Designing an antibody Fv against a bacterial DUF4911 domain-containing protein

The target sequence: MQRYFRVDRKNIAFLKFILEAYDGMAVMRTLGPHEGVVELMIAPDFERDVNEILDNLRGEFEVQPIDPPADIKEL

The starting heavy chain (HC) and light chain (LC), each numbered sequentially: VH: EVQLQQSGTVLARPGASVKMSCEASGYTFTRYYMHWLKKRPGQGLEWIGTIYPRNGDTSYNQRFKGKAKLTAVTSTSTAYMELSSLTNEDSAVYYCTRPFLPLFRLPLFAYWGQGTTLTVSS VL: DIQMTQTTSSLSASLGDRVTISCRASQDISGLLTWYQQKPDGTVKLLIYYASILRSGVPSRFSGSGSGTDYSLTISNLEQEDVANYFCQQFKSSPATFGGGTKLEIK

Structure prediction before any mutation:
Amino acid sequence: MQRYFRVDRKNIAFLKFILEAYDGMAVMRTLGPHEGVVELMIAPDFERDVNEILDNLRGEFEVQPIDPPADIKEL
Amino acid sequence: EVQLQQSGTVLARPGASVKMSCEASGYTFTRYYMHWLKKRPGQGLEWIGTIYPRNGDTSYNQRFKGKAKLTAVTSTSTAYMELSSLTNEDSAVYYCTRPFLPLFRLPLFAYWGQGTTLTVSS
Amino acid sequence: DIQMTQTTSSLSASLGDRVTISCRASQDISGLLTWYQQKPDGTVKLLIYYASILRSGVPSRFSGSGSGTDYSLTISNLEQEDVANYFCQQFKSSPATFGGGTKLEIK
Repeated sequence: MQRYFRVDRKNIAFLKFILEAYDGMAVMRTLGPHEGVVELMIAPDFERDVNEILDNLRGEFEVQPIDPPADIKEL
Repeated sequence: EVQLQQSGTVLARPGASVKMSCEASGYTFTRYYMHWLKKRPGQGLEWIGTIYPRNGDTSYNQRFKGKAKLTAVTSTSTAYMELSSLTNEDSAVYYCTRPFLPLFRLPLFAYWGQGTTLTVSS
Repeated sequence: DIQMTQTTSSLSASLGDRVTISCRASQDISGLLTWYQQKPDGTVKLLIYYASILRSGVPSRFSGSGSGTDYSLTISNLEQEDVANYFCQQFKSSPATFGGGTKLEIK
């Protein structure tokens, strides 16, 4: 499952560290480093867990859901 | 409000065992690891180990294997640490602490109990 | 184990001062460092995580910096409530390890 977020640029590295620390939960890539746009690829069994982590992090810094950017390259 | 309430001061003799408690409230106890730390005067904190209350899984600092035993009771939201074969080196303040994120053993210790003082003397 | 060293055990400063507290790791910890404040009443607060991210609810006069093995906590515009013990902790590898602390006092 793919989800898209705006995150303050200074927090991208930490968010990536957290989300990728649990093997097989999610993979994050940066699509717009200046705009703070990230793509999150969430494994099927981990959607609730990832949502709970993101909810906790929203109390610390902005993690704003956005619509998919129009020009996403396929990997 | 997240709170961790620890049991009171303990006076013990060498060779005895002690079991101290950490009662959690204000959050879902089974979703977060609980960690235990040791503080001796004049020394930095030492990490003892952690427990995941949902399933009882534990991980210990090698220095505390055989010394410390961590358990949790989910029905009362209480974590326990038992220290065995006490010596004067076990005299310390012990803290329970919870990370700010669920699911991870990562020691980002956001919430701390008030500490339990253990004094071991002849 | 990764050793964490705070060479300054105590520091005295005046209200309004800017103070810097240092922490050094025995090997690269890649910014995986947390700063804590323990007040005289024993309460502990997580101030800064990932070397530089300010915990929500912590005053902006606190900041963290550093990379590799060398890290700093800076307190600007020092206030009386900042009287506390400040210690660092690495979370690069298990076991988590802590600096010995730096006790901050106000003249």

All the structures and binding effects here were predicted by computation, not measured in a laboratory.

1. HC F100W with HC L103F probably impaired binding, so the starting design remained the baseline. In CDR-H3, Trp100 pressed against target Phe14, Leu57 and Glu60, which Phe100 had only grazed. Phe103 reached target Tyr22 and Glu52 but left Asp49, and HC Arg31 lost its salt bridge to that aspartate. Enlarging both side chains may have cost more than it added.

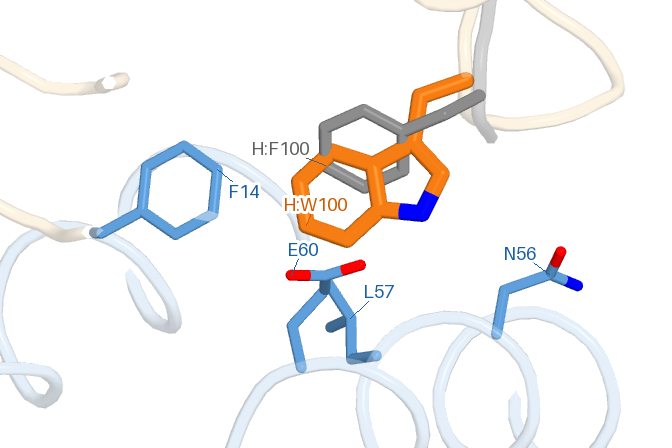
HC F100W beside target Phe14, Asn56, Leu57 and Glu60, with the old side chain gray, the new one orange and target residues blue. In every panel, a dashed line is a polar contact in that particular model; the text goes by what most predictions agree on, which may be fewer bonds.

2. Next came HC P102H, LC L32Y and LC Y50V; against the baseline, predicted binding deteriorated sharply. His102 hydrogen-bonded to target Glu52, and Tyr32 kept the contact with target Phe17. In CDR-L2, however, Tyr50 had covered target Ala13 and Phe14, while valine reached only Phe14. Losing that ring or the rigid proline could have been responsible.

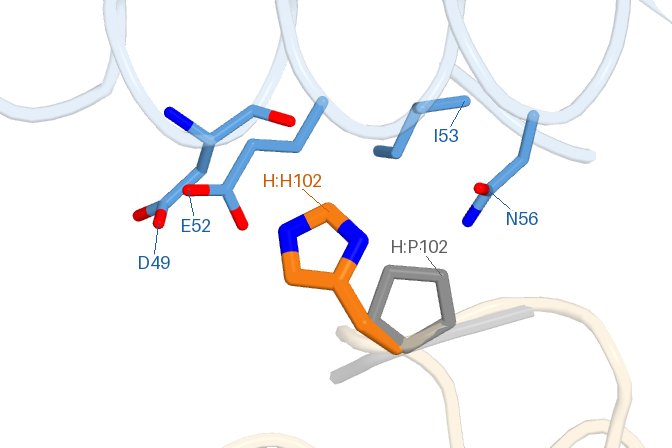
HC P102H with target Asp49, Glu52, Ile53 and Asn56.

3. This candidate carried LC L32P and LC Y49Q. Its predicted affinity improved, and it became the baseline. Pro32, in CDR-L1, still met target Phe17. Gln49, a framework residue, stayed against target Phe14 and added a hydrogen bond to Glu60. CDR-H3 also shifted its contacts, with HC Pro102 hydrogen-bonding through its backbone to target Tyr22. Either swap might have driven the gain.

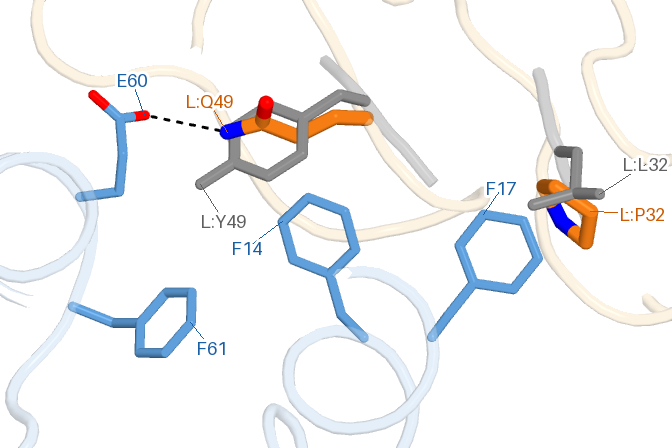
LC Y49Q and L32P with target Phe14, Phe17, Glu60 and Phe61.

4. After HC L101V, LC Y50N and LC S56T, the interface was plausibly far less stable. The complex could not be modelled reliably, so the new contacts were unknown. In the baseline, Leu101 had lain against target Ile18, Asn56 and Leu57, Tyr50 against Ala13, Phe14 and Phe17, and Ser56 had hydrogen-bonded to Gly59 and Glu60. Shrinking the first two probably removed useful nonpolar surface.

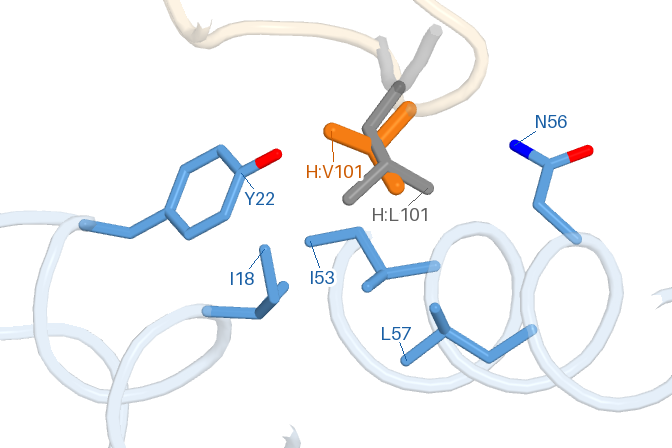
HC L101V with target Ile18, Tyr22, Ile53, Asn56 and Leu57.

5. Applied to the baseline, HC R31H and HC F104Y were predicted to disfavor binding. Arg31, in CDR-H1, had formed salt bridges with target Asp49 and Glu52; the shorter, mostly neutral histidine offered only a hydrogen bond to Glu52. Tyr104 gained a hydrogen bond to the backbone of target Ile18, but that apparently did not repay the lost charge pairing.

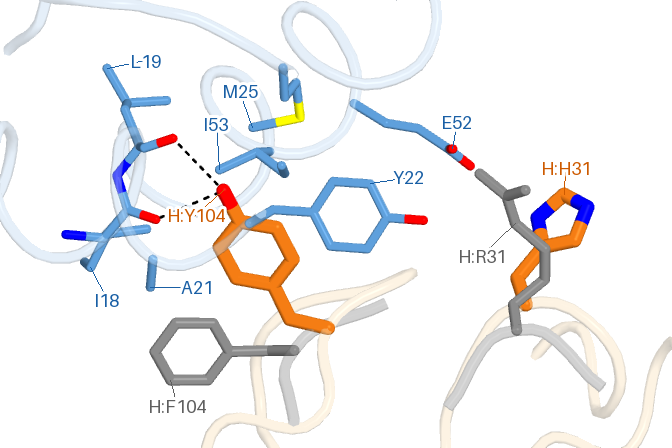
HC F104Y and R31H with target Ile18, Ala21, Tyr22, Glu52 and Ile53 among the residues shown.

6. With HC F100S and LC Y50M, the binder was expected to lose much affinity. Phe100 had rested on target Leu57 and Glu60, whereas little Ser100 only brushed Asn56. Met50 held target Phe14 and Phe17 but let go of Ala13. Both swaps removed an aromatic ring, and either could have hurt.

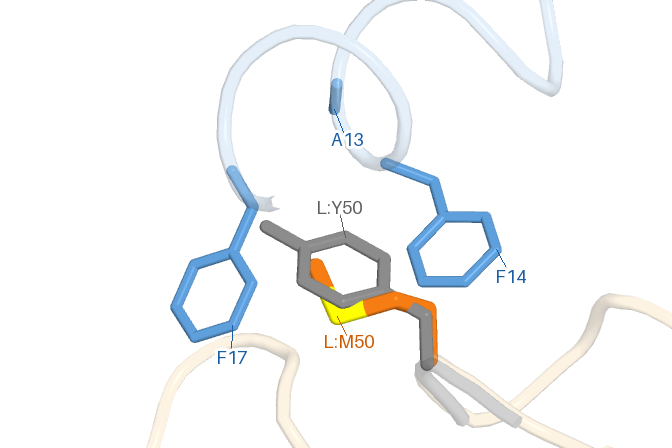
LC Y50M with target Ala13, Phe14 and Phe17.

7. HC R105Y with LC I53A probably weakened binding. Arg105 had only skimmed target Ala21 and Asp23, and tyrosine found no lasting partner. In CDR-L2, Ile53 had touched target Asn11 and Phe14, while alanine kept just Phe14. Thinner cover around that phenylalanine was one possible cause.

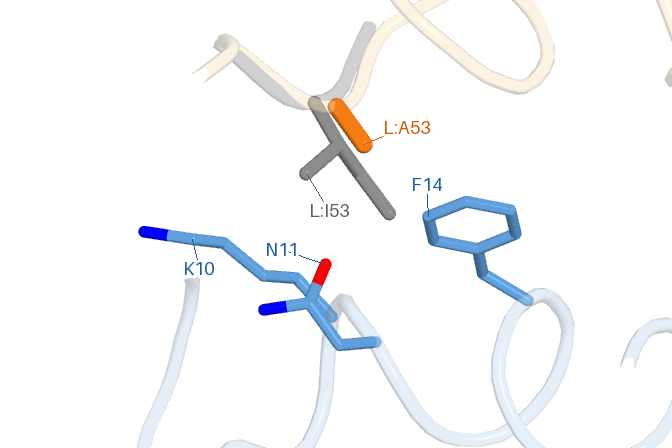
LC I53A with target Lys10, Asn11 and Phe14.

8. Then came HC F100Y and HC P107A; predicted binding improved, making this candidate the baseline. Tyr100 stayed against target Glu60 but left Leu57, and position 107 had no persistent target contact before or after. HC Pro102 picked up target Asn56, while HC Leu106 lost Ala21. The contacts did not explain the gain, though replacing a proline may have let CDR-H3 settle differently.

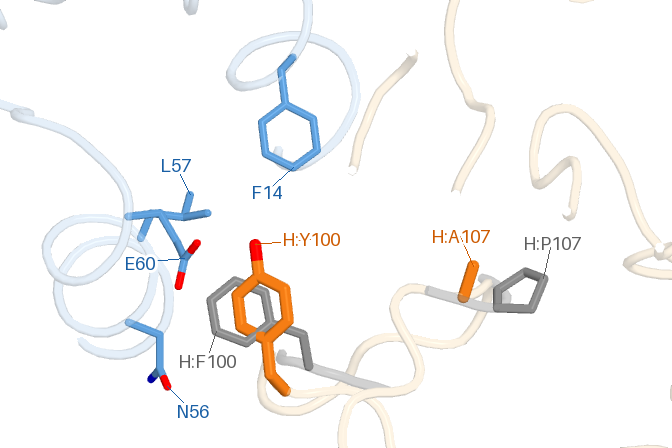
HC F100Y and P107A with target Phe14, Asn56, Leu57 and Glu60.

9. This candidate combined HC F104M, LC G31E and LC K92Y. Its computed affinity worsened. Met104 kept target Ile18 and traded Tyr22 for Ala21 and Ile53, and HC Pro102 and Leu103 lost Tyr22 as well. Neither LC position engaged the target before or after. Both LC swaps made the binder's net charge more negative, perhaps unhelpfully for an acidic target.

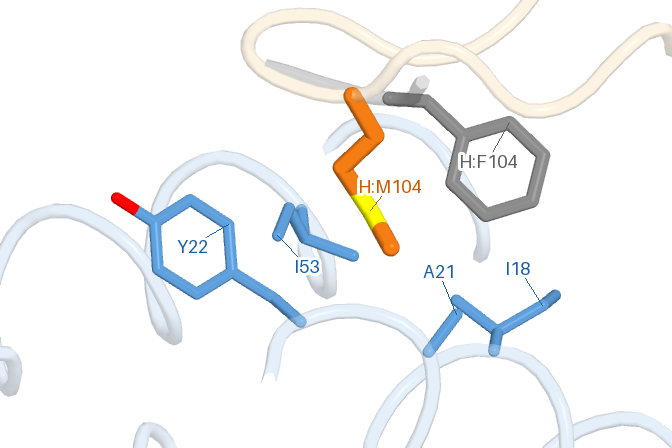
HC F104M with target Ile18, Ala21, Tyr22 and Ile53.

10. Following LC P32D and LC Y50M, the modelled interface was much less stable. No trustworthy arrangement of the complex emerged. Pro32 and Tyr50 had both lain against target Phe17, so a charged aspartate beside that nonpolar ring, together with the missing tyrosine, was a plausible problem.

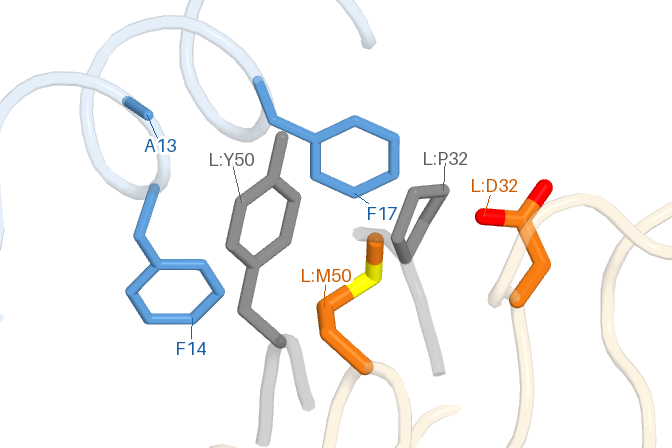
LC Y50M and P32D with target Ala13, Phe14 and Phe17.

11. Together, HC P99V, HC F104M and LC F91Y were predicted to favor binding, and they entered the baseline. Position 99 remained away from the target. Met104 preserved the contacts with target Ile18 and Tyr22, as did Tyr91, in CDR-L3, with Phe17. HC Tyr32 regained a hydrogen bond to target Asn56 and HC Tyr100 reached Phe14, although LC Gln49 lost its bond to Glu60. The benefit may have been indirect. Met104 had also appeared in candidate 9, so its company seemed to matter.

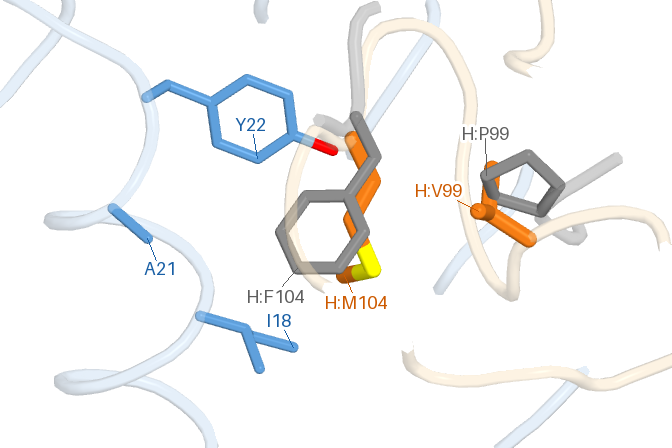
HC F104M and P99V with target Ile18, Ala21 and Tyr22.

12. With HC Y32A and LC Y50M, the binder was expected to show a large loss of affinity. Alanine could not make the hydrogen bond from Tyr32 to target Asn56, and Met50 again missed target Ala13. A flexible methionine seemed a poor substitute for the broad ring, though the HC swap may have shared the blame.

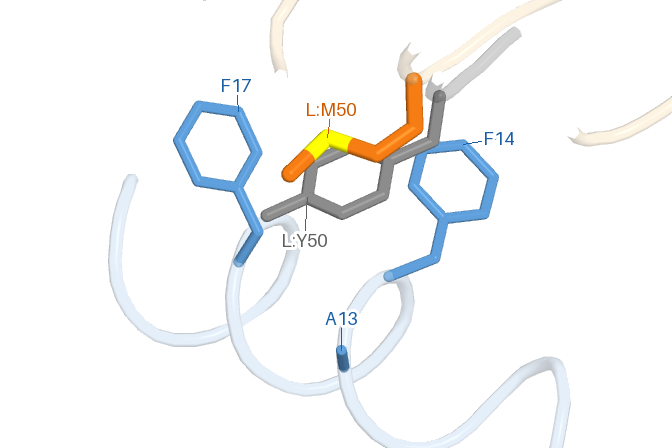
LC Y50M with target Ala13, Phe14 and Phe17.

13. HC Y100F with LC Y50Q probably impaired binding severely. Phe100 kept target Phe14 and Glu60 and added Leu57. Gln50, however, held only Phe14, giving up Ala13 and Phe17. Since earlier baselines had tolerated Phe100, the polar replacement for Tyr50 was the likelier cause.

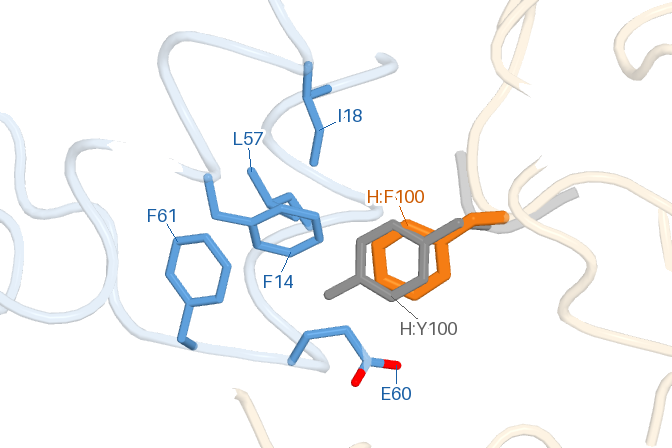
HC Y100F with target Phe14, Ile18, Leu57, Glu60 and Phe61.

14. Next were LC P32M and LC Y50V; predicted binding fell far below the baseline. Met32 still met target Phe17, but Val50 lost both Ala13 and Phe17. HC Leu108 also came away from target Phe14, and HC Leu106 from Ile18. Valine was presumably too short to span this hydrophobic patch.

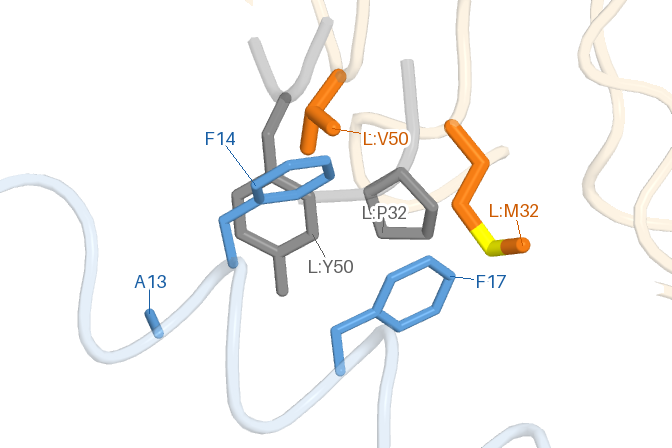
LC Y50V and P32M with target Ala13, Phe14 and Phe17.

15. This candidate carried LC Q49Y and LC R55N. Its predicted affinity worsened greatly. The restored Tyr49 touched target Phe14, as glutamine had. In CDR-L2, Arg55 had formed a salt bridge with target Glu60, which neutral Asn55 scarcely reached. New hydrogen bonds to Glu60 from HC Tyr100 and the LC Ser56 backbone apparently did not compensate, though reversing the earlier swap at 49 may also have cost something.

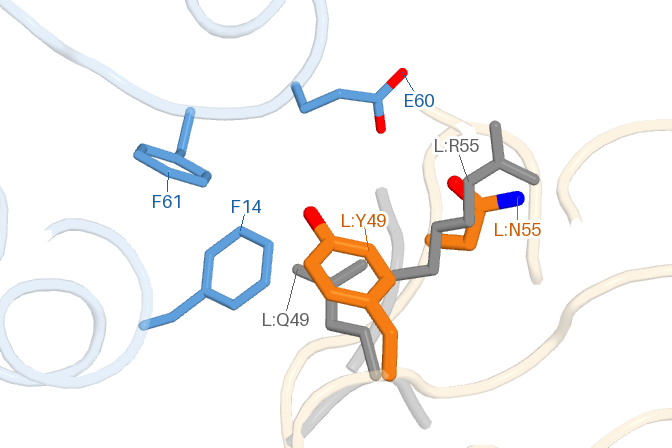
LC Q49Y and R55N with target Phe14, Glu60 and Phe61.

16. After HC P102D and LC Y50T, the interface was plausibly far less stable. The prediction gave no dependable complex. Pro102 had nestled against target Glu52, Ile53 and Asn56, with its backbone bonded to Tyr22. Aspartate there risked repulsion from Glu52, while threonine probably could not cover target Ala13, Phe14 and Phe17 as Tyr50 had.

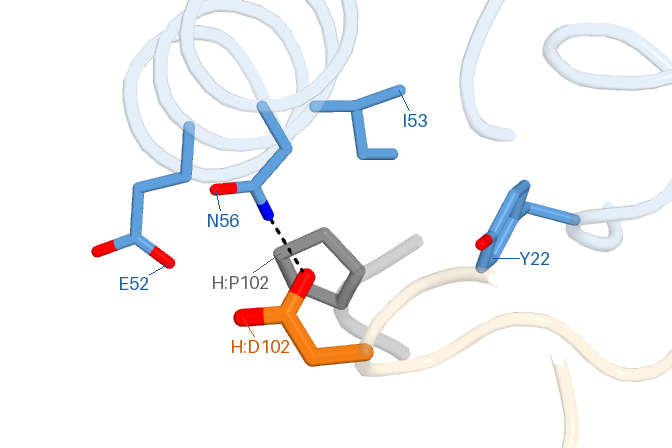
HC P102D with target Tyr22, Glu52, Ile53 and Asn56.

The best design was candidate 11, predicted to bind far better than the start through a confidently modelled interface. It carried HC P99V, F100Y, F104M and P107A, with LC L32P, Y49Q and F91Y.

Its sequence: VH: EVQLQQSGTVLARPGASVKMSCEASGYTFTRYYMHWLKKRPGQGLEWIGTIYPRNGDTSYNQRFKGKAKLTAVTSTSTAYMELSSLTNEDSAVYYCTRVYLPLMRLALFAYWGQGTTLTVSS VL: DIQMTQTTSSLSASLGDRVTISCRASQDISGPLTWYQQKPDGTVKLLIQYASILRSGVPSRFSGSGSGTDYSLTISNLEQEDVANYFCQQYKSSPATFGGGTKLEIK

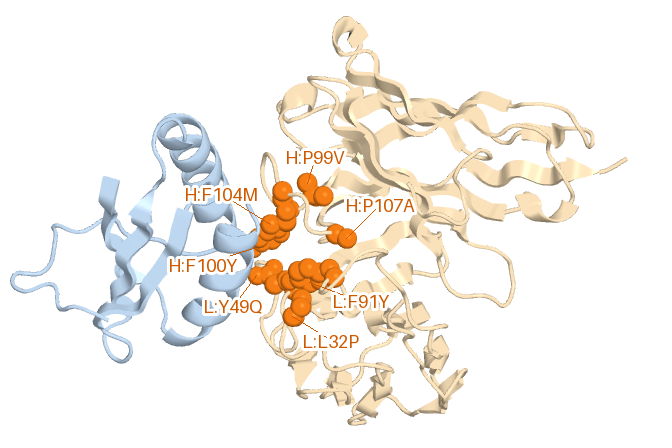
The final complex, with the target pale blue, the binder pale orange and side chains that differ from the start as orange spheres.

So what did this target want? The predictions favored nonpolar and aromatic cover for its helical patch of Ala13, Phe14, Phe17 and Ile18. LC Tyr50 stood out: every candidate replacing it fared far worse, although each carried another swap too. Around it, LC Pro32 and Tyr91 and HC Leu106 met target Phe17, while LC Gln49 and HC Tyr100 and Leu108 met Phe14. Along CDR-H3, the favored design kept a ring at 100 and nonpolar side chains from 101 to 104, facing target Ile18, Tyr22, Ile53 and Leu57.

The predictions also favored arginines at HC 31, opposite target Asp49 and Glu52, and at LC 55, opposite Glu60, with HC Tyr32 bonding to Asn56. They argued against shrinking LC Tyr50, giving up either arginine, or placing an aspartate at LC 32 or HC 102. Because swaps always came in groups, these preferences remained inferences about each position.